# Designing a minibinder against a hydrogenase expression/formation protein

The target is a hydrogenase expression/formation protein from Alphaproteobacteria, possibly a single domain of it.

Target sequence: MSSPLIEQLITRHGCARLDAASLDAFILAPGVGALVVTGDPATNLESDDMAVIVPELIKTFPGAFRTGVVDRDLEKEVRHRFDVWATPALIFVEAGRMRVALPKVRDWNEYLVEMHRMLDLPSPSLTH

The site combines a helix bearing K76, R79 and H80, a loop running from D83 to T87, and a flank that includes P103, K104, R106, E110 and E114. The binder, a 91-residue miniprotein, faces it with a four-stranded sheet and a loop.

Starting binder sequence: MSEKDKELKKKIEKIGEKLVEKLEELGLEASYDVDFDSSYFEVDVQADSKEGIDPEEMEKEARELDPGVTKVETKIDEEYGAFYIRIQIER

Predicted starting complex, target first:
Amino acid sequence: MSSPLIEQLITRHGCARLDAASLDAFILAPGVGALVVTGDPATNLESDDMAVIVPELIKTFPGAFRTGVVDRDLEKEVRHRFDVWATPALIFVEAGRMRVALPKVRDWNEYLVEMHRMLDLPSPSLTH
Amino acid sequence: MSEKDKELKKKIEKIGEKLVEKLEELGLEASYDVDFDSSYFEVDVQADSKEGIDPEEMEKEARELDPGVTKVETKIDEEYGAFYIRIQIER
Repeated sequence: MSSPLIEQLITRHGCARLDAASLDAFILAPGVGALVVTGDPATNLESDDMAVIVPELIKTFPGAFRTGVVDRDLEKEVRHRFDVWATPALIFVEAGRMRVALPKVRDWNEYLVEMHRMLDLPSPSLTH
Repeated sequence: MSEKDKELKKKIEKIGEKLVEKLEELGLEASYDVDFDSSYFEVDVQADSKEGIDPEEMEKEARELDPGVTKVETKIDEEYGAFYIRIQIER
């Protein structure tokens, strides 16, 4: 059973559900895509925190990236493919290649720095 | 999930718990996450620092926690200063 907050990523925040049929196409598509790997919310308290952070990233960088929630059955495959050893994680991909992997929940400012670096934007202080 | 799978899940969760306890005895913050596919159950154990960790000794200790352990790997994330250990038990 997934958490309500994780389901809301798909039902309310426009995230794709990535299953065996859609995962590869999402990774290969042009433009920046975020793979959301939540881990098991029943045993990992940070899984719900990631479900709160992702909508805030979408609002903060509108139109900057696509977002897909990795089906629980595919998480191991995705973590091994991108050399990610902790959950939850955000893995940013573009045209078949990884741009950056951000395992665990991080401070908000850390996400801002990484997004500005990845998107080639000016200093994060502009968020004030 | 079969009864065998439920037992294997509990077993690998216990391995994760024991390794977290070991890392916490070294003064580190640690946690674990469990996953699986059709071939094996897996636990990834994370520590917030590599201080005081001998990766070869941690691998040896992990293999000794359960005779069903088929794979043990370690990794250091130099950017965040983290230590990881990944352990698998075949389904």

All structures and binding outcomes described here are computational estimates, and none has been measured. Each design introduces replacements into the incumbent, the best binder so far, and is compared with it.

## The binder's loop and third strand

The first design, E79K in the binder's loop, is predicted to be beneficial. The original glutamate lies near the like-charged target E114, whereas lysine forms a salt bridge with it, and the binder's Y80 gains packing and a hydrogen bond with target E110. Turning repulsion into attraction apparently outweighs the lysine's proximity to the positive target R117. This design becomes the incumbent.

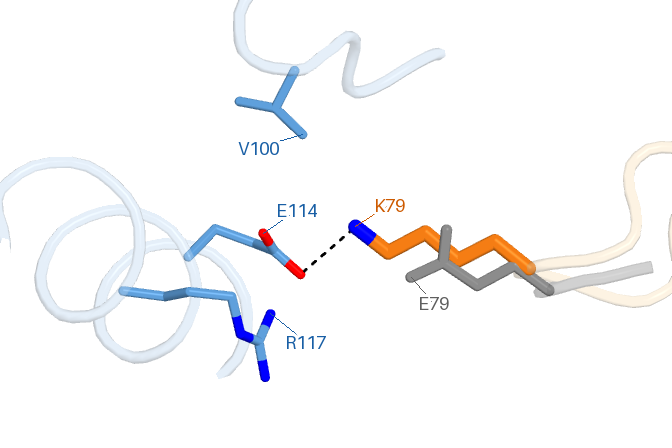
E79K near target V100, E114 and R117, with the old side chain in gray, the new one in orange and target residues in blue. In every panel, a dashed line is a polar contact in that particular model; only those that persist from model to model count as bonds in the text.

With K79N at the same position, predicted binding is weaker. Asparagine makes no persistent contact, and Y80 loses its hold on target E110. Merely avoiding a negative charge here seems less useful than supplying a positive one, and the lysine stays.

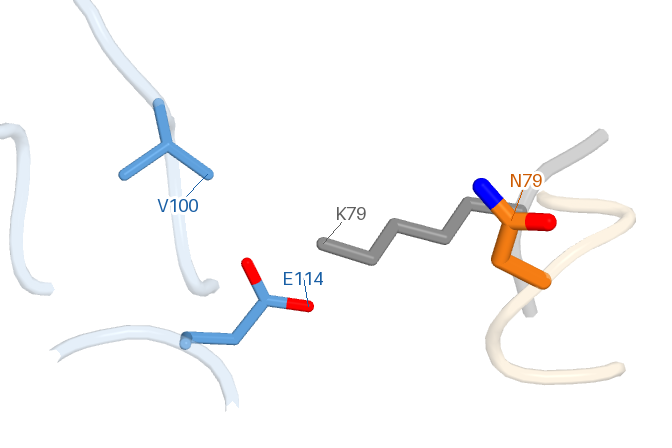
K79N beside target V100 and E114.

D77Q, in the third strand, is predicted to be strongly deleterious. The aspartate only grazes target P103, yet the glutamine variant cannot be placed reliably on the target. So marginal a contact does not explain the loss.

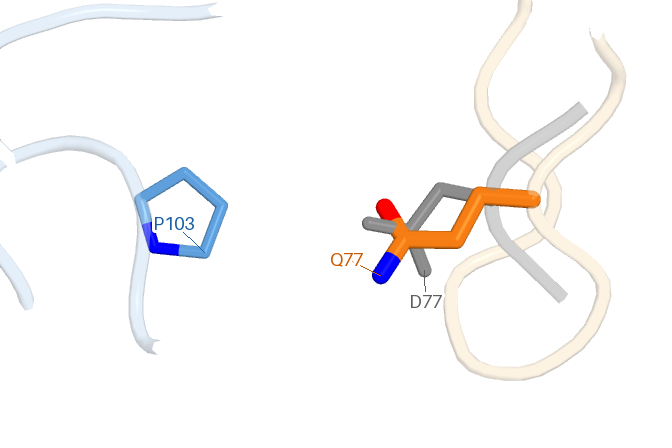
D77Q with target P103.

## The sheet and its margins

When Y40W and E42D are combined in the second strand, the modelled interaction gets much weaker. Tyrosine packs against target K76, while tryptophan hydrogen-bonds to it through the backbone. The shorter acid at 42 keeps its hydrogen bond to target H80 but no longer packs there, and its salt bridge moves from target R79 to K76. The binder's D77 also gains a salt bridge with target R106. Lost reach at 42 may matter, though the two effects cannot be separated.

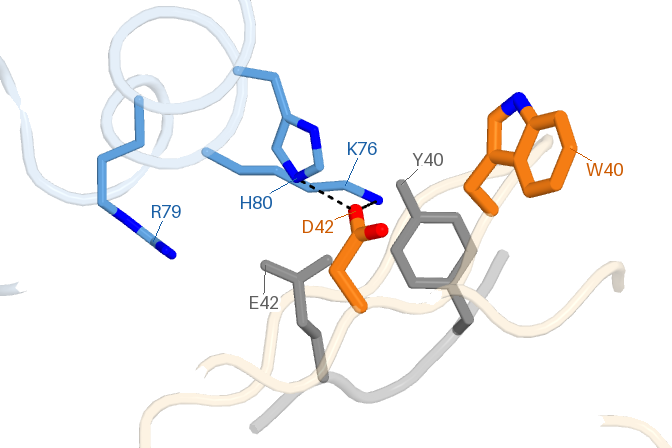
Y40W and E42D near target K76, R79 and H80.

R86F, in the fourth strand, leaves predicted binding far weaker, with no dependable binding mode. Although it lies near the like-charged target R79, the arginine packs against target H80 and W85 and hydrogen-bonds to the backbone of V84. Phenylalanine cannot donate that bond, which plausibly costs more than removing the repulsion saves.

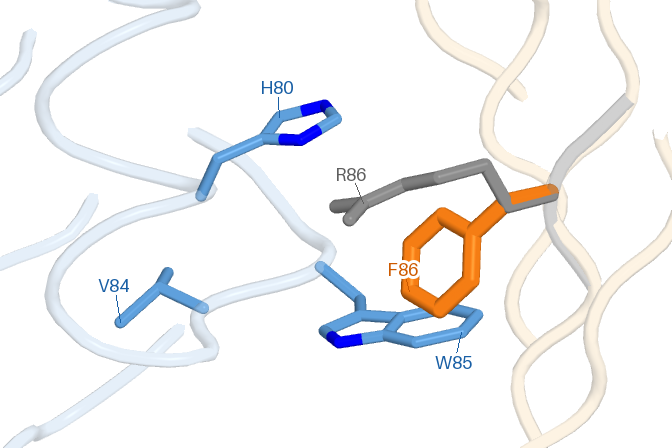
R86F, overlaid on the earlier design's pose, with target H80, V84 and W85.

The first-strand pair S31A and D33K is predicted to be highly deleterious. The serine only brushes target K104, but the aspartate hydrogen-bonds to target T87, including its backbone. The variant's placement is uncertain. Losing that acceptor is a reasonable suspect, although D33K is not tested alone.

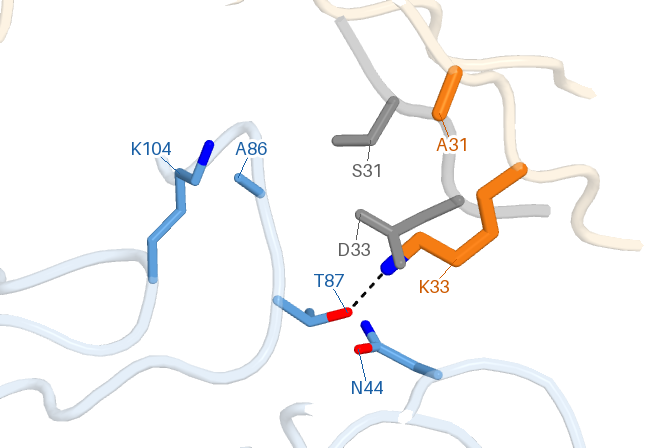
S31A and D33K near target N44, A86, T87 and K104.

For E42F with D44E, both in the second strand, the modelled interaction is much weaker. In the incumbent both acids form salt bridges with target R79, and D44 also packs on target W85. Removing one charge and lengthening the other side chain may disrupt this arrangement, but no trustworthy complex emerges to show how.

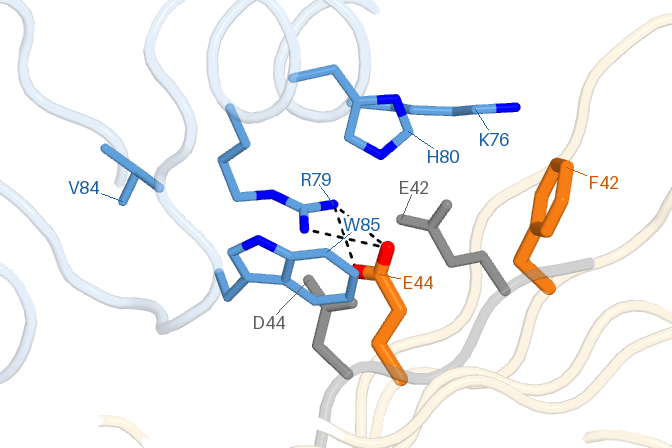
E42F and D44E with target K76, R79, H80, V84 and W85.

Pairing E73R in the third strand with K79Y in the loop sharply weakens predicted binding. The glutamate rests against target W85, and the lysine supplies the salt bridge to target E114 that tyrosine cannot make. The variant has no well-defined orientation, and either replacement could be responsible.

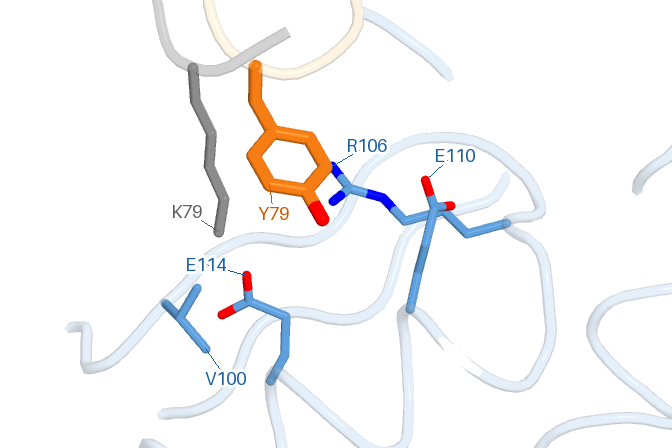
K79Y among target V100, R106, E110 and E114.

D77N together with I85F, in the third and fourth strands, is also predicted to be very deleterious. The original residues make only glancing contact with target P103 and W85, respectively, so the interface says little about why the variant cannot be positioned convincingly. As with D77Q, a negative charge is lost, which hints that it matters.

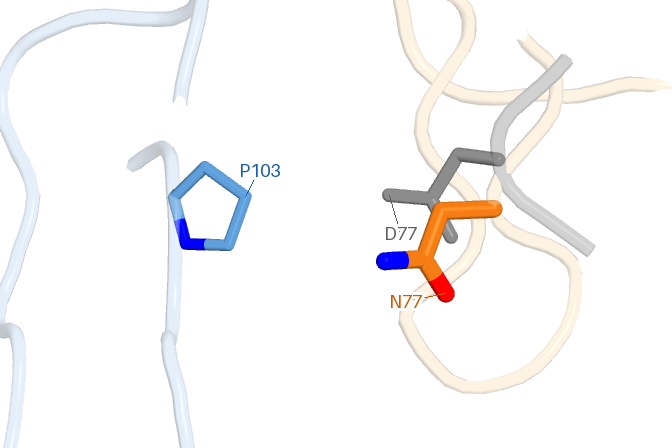
D77N beside target P103.

## Around the target's W85 loop

With T74E in the third strand, the modelled interaction gets weaker. Threonine and glutamate alike scarcely reach target W85, so the contacts offer no explanation, and the threonine is retained.

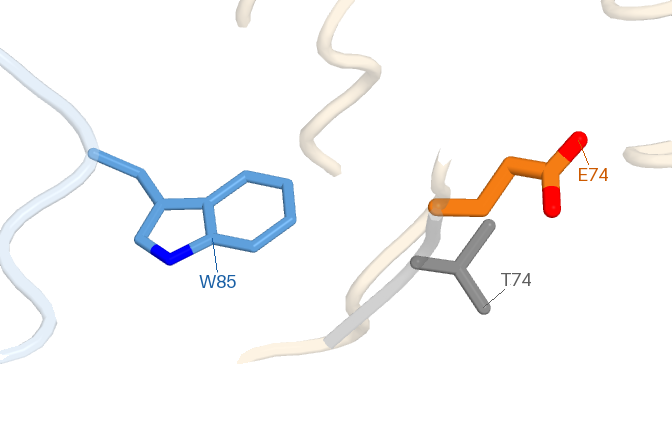
T74E near target W85.

The next design combines K79F in the loop with R86F in the fourth strand, and predicted binding is far weaker. Phenylalanines can reproduce neither the salt bridge to target E114 nor the hydrogen bond to the backbone of target V84, and no reliable complex results. Because R86F alone is already so costly, the effect of K79F is unclear.

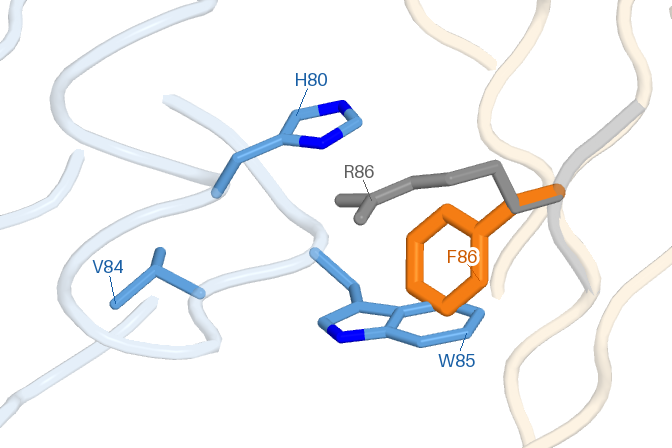
R86F superimposed on the earlier design's pose, alongside target H80, V84 and W85.

F36A in the first strand, combined with T74S in the third, is predicted to be beneficial. Before and after, position 36 is only at the fringe of target K76, and position 74 at the fringe of target W85. The contacts do not account for the gain, and neither smaller residue can be credited individually. Both pass into the new incumbent.

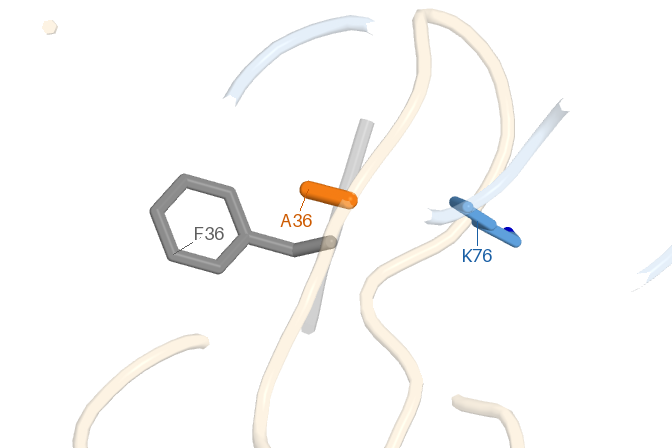
F36A near target K76.

Y80D in the loop and R86W in the fourth strand make the modelled interaction much weaker. The design gives up a ring that packs on target R106, along with the arginine fitted against target H80, V84 and W85, and its placement becomes unreliable. This is consistent with a need for arginine at 86, although Y80D may contribute.

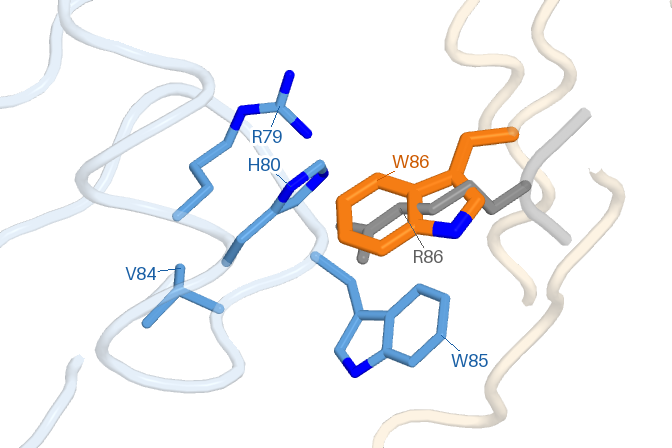
R86W with target R79, H80, V84 and W85.

Combining Q46Y in the second strand with R86L in the fourth is predicted to be severely deleterious. The glutamine hydrogen-bonds to the backbone of target W85 and packs on target A86, while leucine cannot replace the arginine's bond to target V84. No credible binding mode is found, and the loss cannot be divided between the replacements.

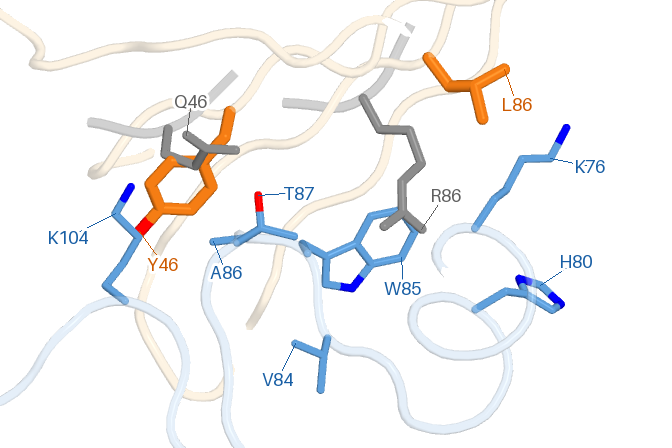
Q46Y and R86L near target K76, H80, V84, W85, A86, T87 and K104.

Predicted binding is weaker with D44N, in the second strand. Aspartate pairs with target R79 and packs on target W85, but the similarly sized amide hardly engages either, suggesting that the charge is what counts. The binder's Q46 and K75 also lose hydrogen bonds to the backbone of target W85 and D83, respectively. The aspartate stays.

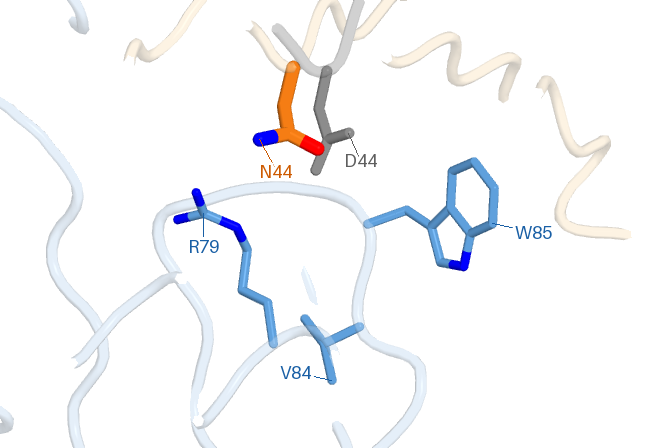
D44N beside target R79, V84 and W85.

## The second strand and its surroundings

Q46R in the second strand, with Y80H in the loop, is predicted to be neutral. Arginine exchanges the glutamine's contacts with target W85 and A86 for packing on target K104, close to the like-charged R106. Histidine preserves the tyrosine's packing on R106 and hydrogen-bonds to target E110. Elsewhere, the binder's R86 gains a hydrogen bond to target H80, while its E42 loses the salt bridge to target R79. Gains and losses may cancel, and neither replacement is kept.

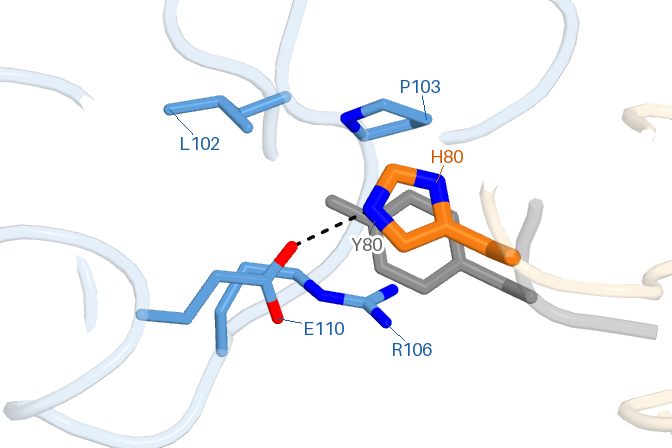
Y80H with target L102, P103, R106 and E110.

With Y40E in the second strand, the modelled interaction gets much stronger. In the incumbent the tyrosine makes little contact with target K76, whereas glutamate both packs against it and forms a salt bridge. A flexible acid evidently suits this lysine better than an aromatic ring does. This design becomes the incumbent.

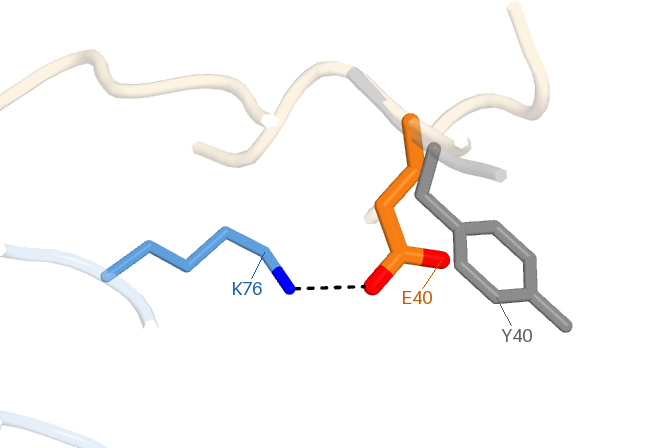
Y40E beside target K76.

L8I in the first helix and Q46A in the second strand leave predicted binding about the same. Position 8 has no lasting target contact with either side chain. Alanine lacks the glutamine's hydrogen bond to target W85 and only skims target A86, against which the binder's Y84 now packs, perhaps in compensation. The incumbent is unchanged.

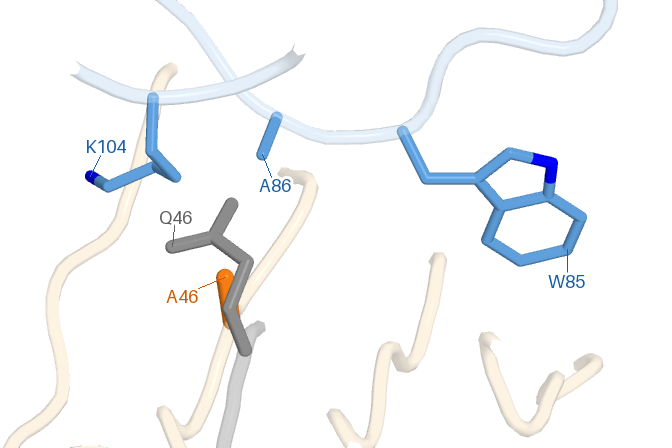
Q46A near target W85, A86 and K104.

D44N, now in the background containing E40, is again predicted to be deleterious. The salt bridge to target R79 and the packing on target W85 dwindle to faint contact. The binder's D33 loses hydrogen bonds to target N44 and the T87 backbone, its Q46 switches from the target's W85 backbone to that of T87, and its Y84 gains packing on target A86. The added acid at 40 does not appear to substitute for the one at 44.

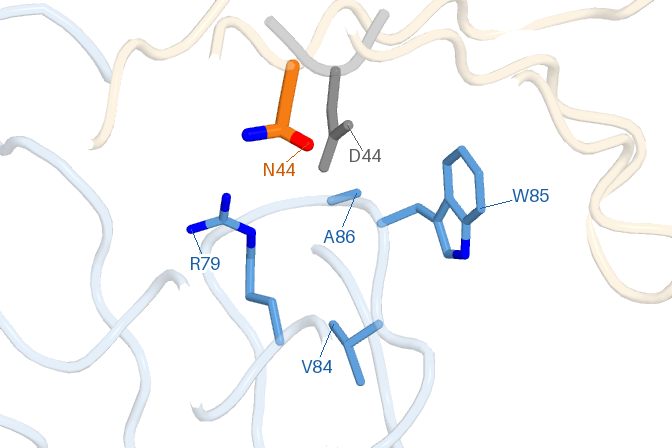
D44N with target R79, V84, W85 and A86.

## What the target asks of a binder

The best design carries F36A, Y40E, T74S and E79K. Its predicted binding is much stronger than that of the starting binder, and its interface is modelled with confidence.

Final binder sequence: MSEKDKELKKKIEKIGEKLVEKLEELGLEASYDVDADSSEFEVDVQADSKEGIDPEEMEKEARELDPGVTKVESKIDEKYGAFYIRIQIER

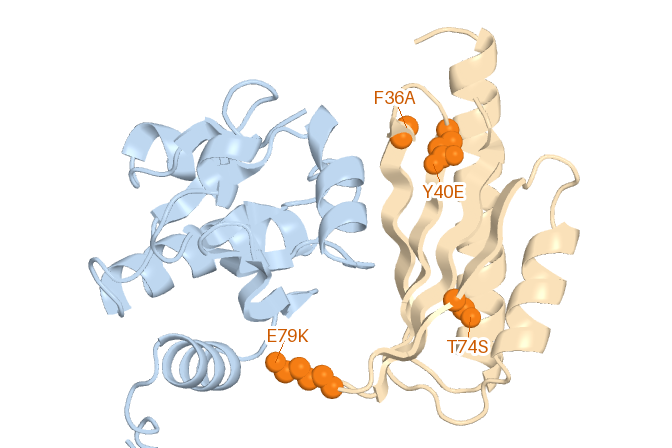
The final complex, with the target in pale blue, the binder in pale orange and side chains that differ from the start as orange spheres.

The predictions favor charges matched locally to the target. Its K76 and R79 call for an acidic patch on the binder, with glutamate at 40 and aspartate at 44 best supported; D35, D37 and E42 complete the patch in the model. Target E114 calls for the opposite charge, a lysine at binder position 79.

Around the target's central loop, the predictions favor arginine at binder position 86, which combines packing with a backbone hydrogen bond. The binder's E73, K75 and Y84 also pack on target W85, K75 pairs with target D83, and D33 hydrogen-bonds to target T87, though none of these is tested alone. A polar ring at binder position 80 appears to suit target R106 and E110, position 46 seems tolerant, and the small residues at 36 and 74 are supported only as a pair.

The changes to avoid, on these predictions, are neutralizing the binder's D44, putting a hydrophobic residue in place of its R86, giving up the positive charge of its K79, and introducing glutamate at 74. Its D77 is also best left in place, despite having little visible contact.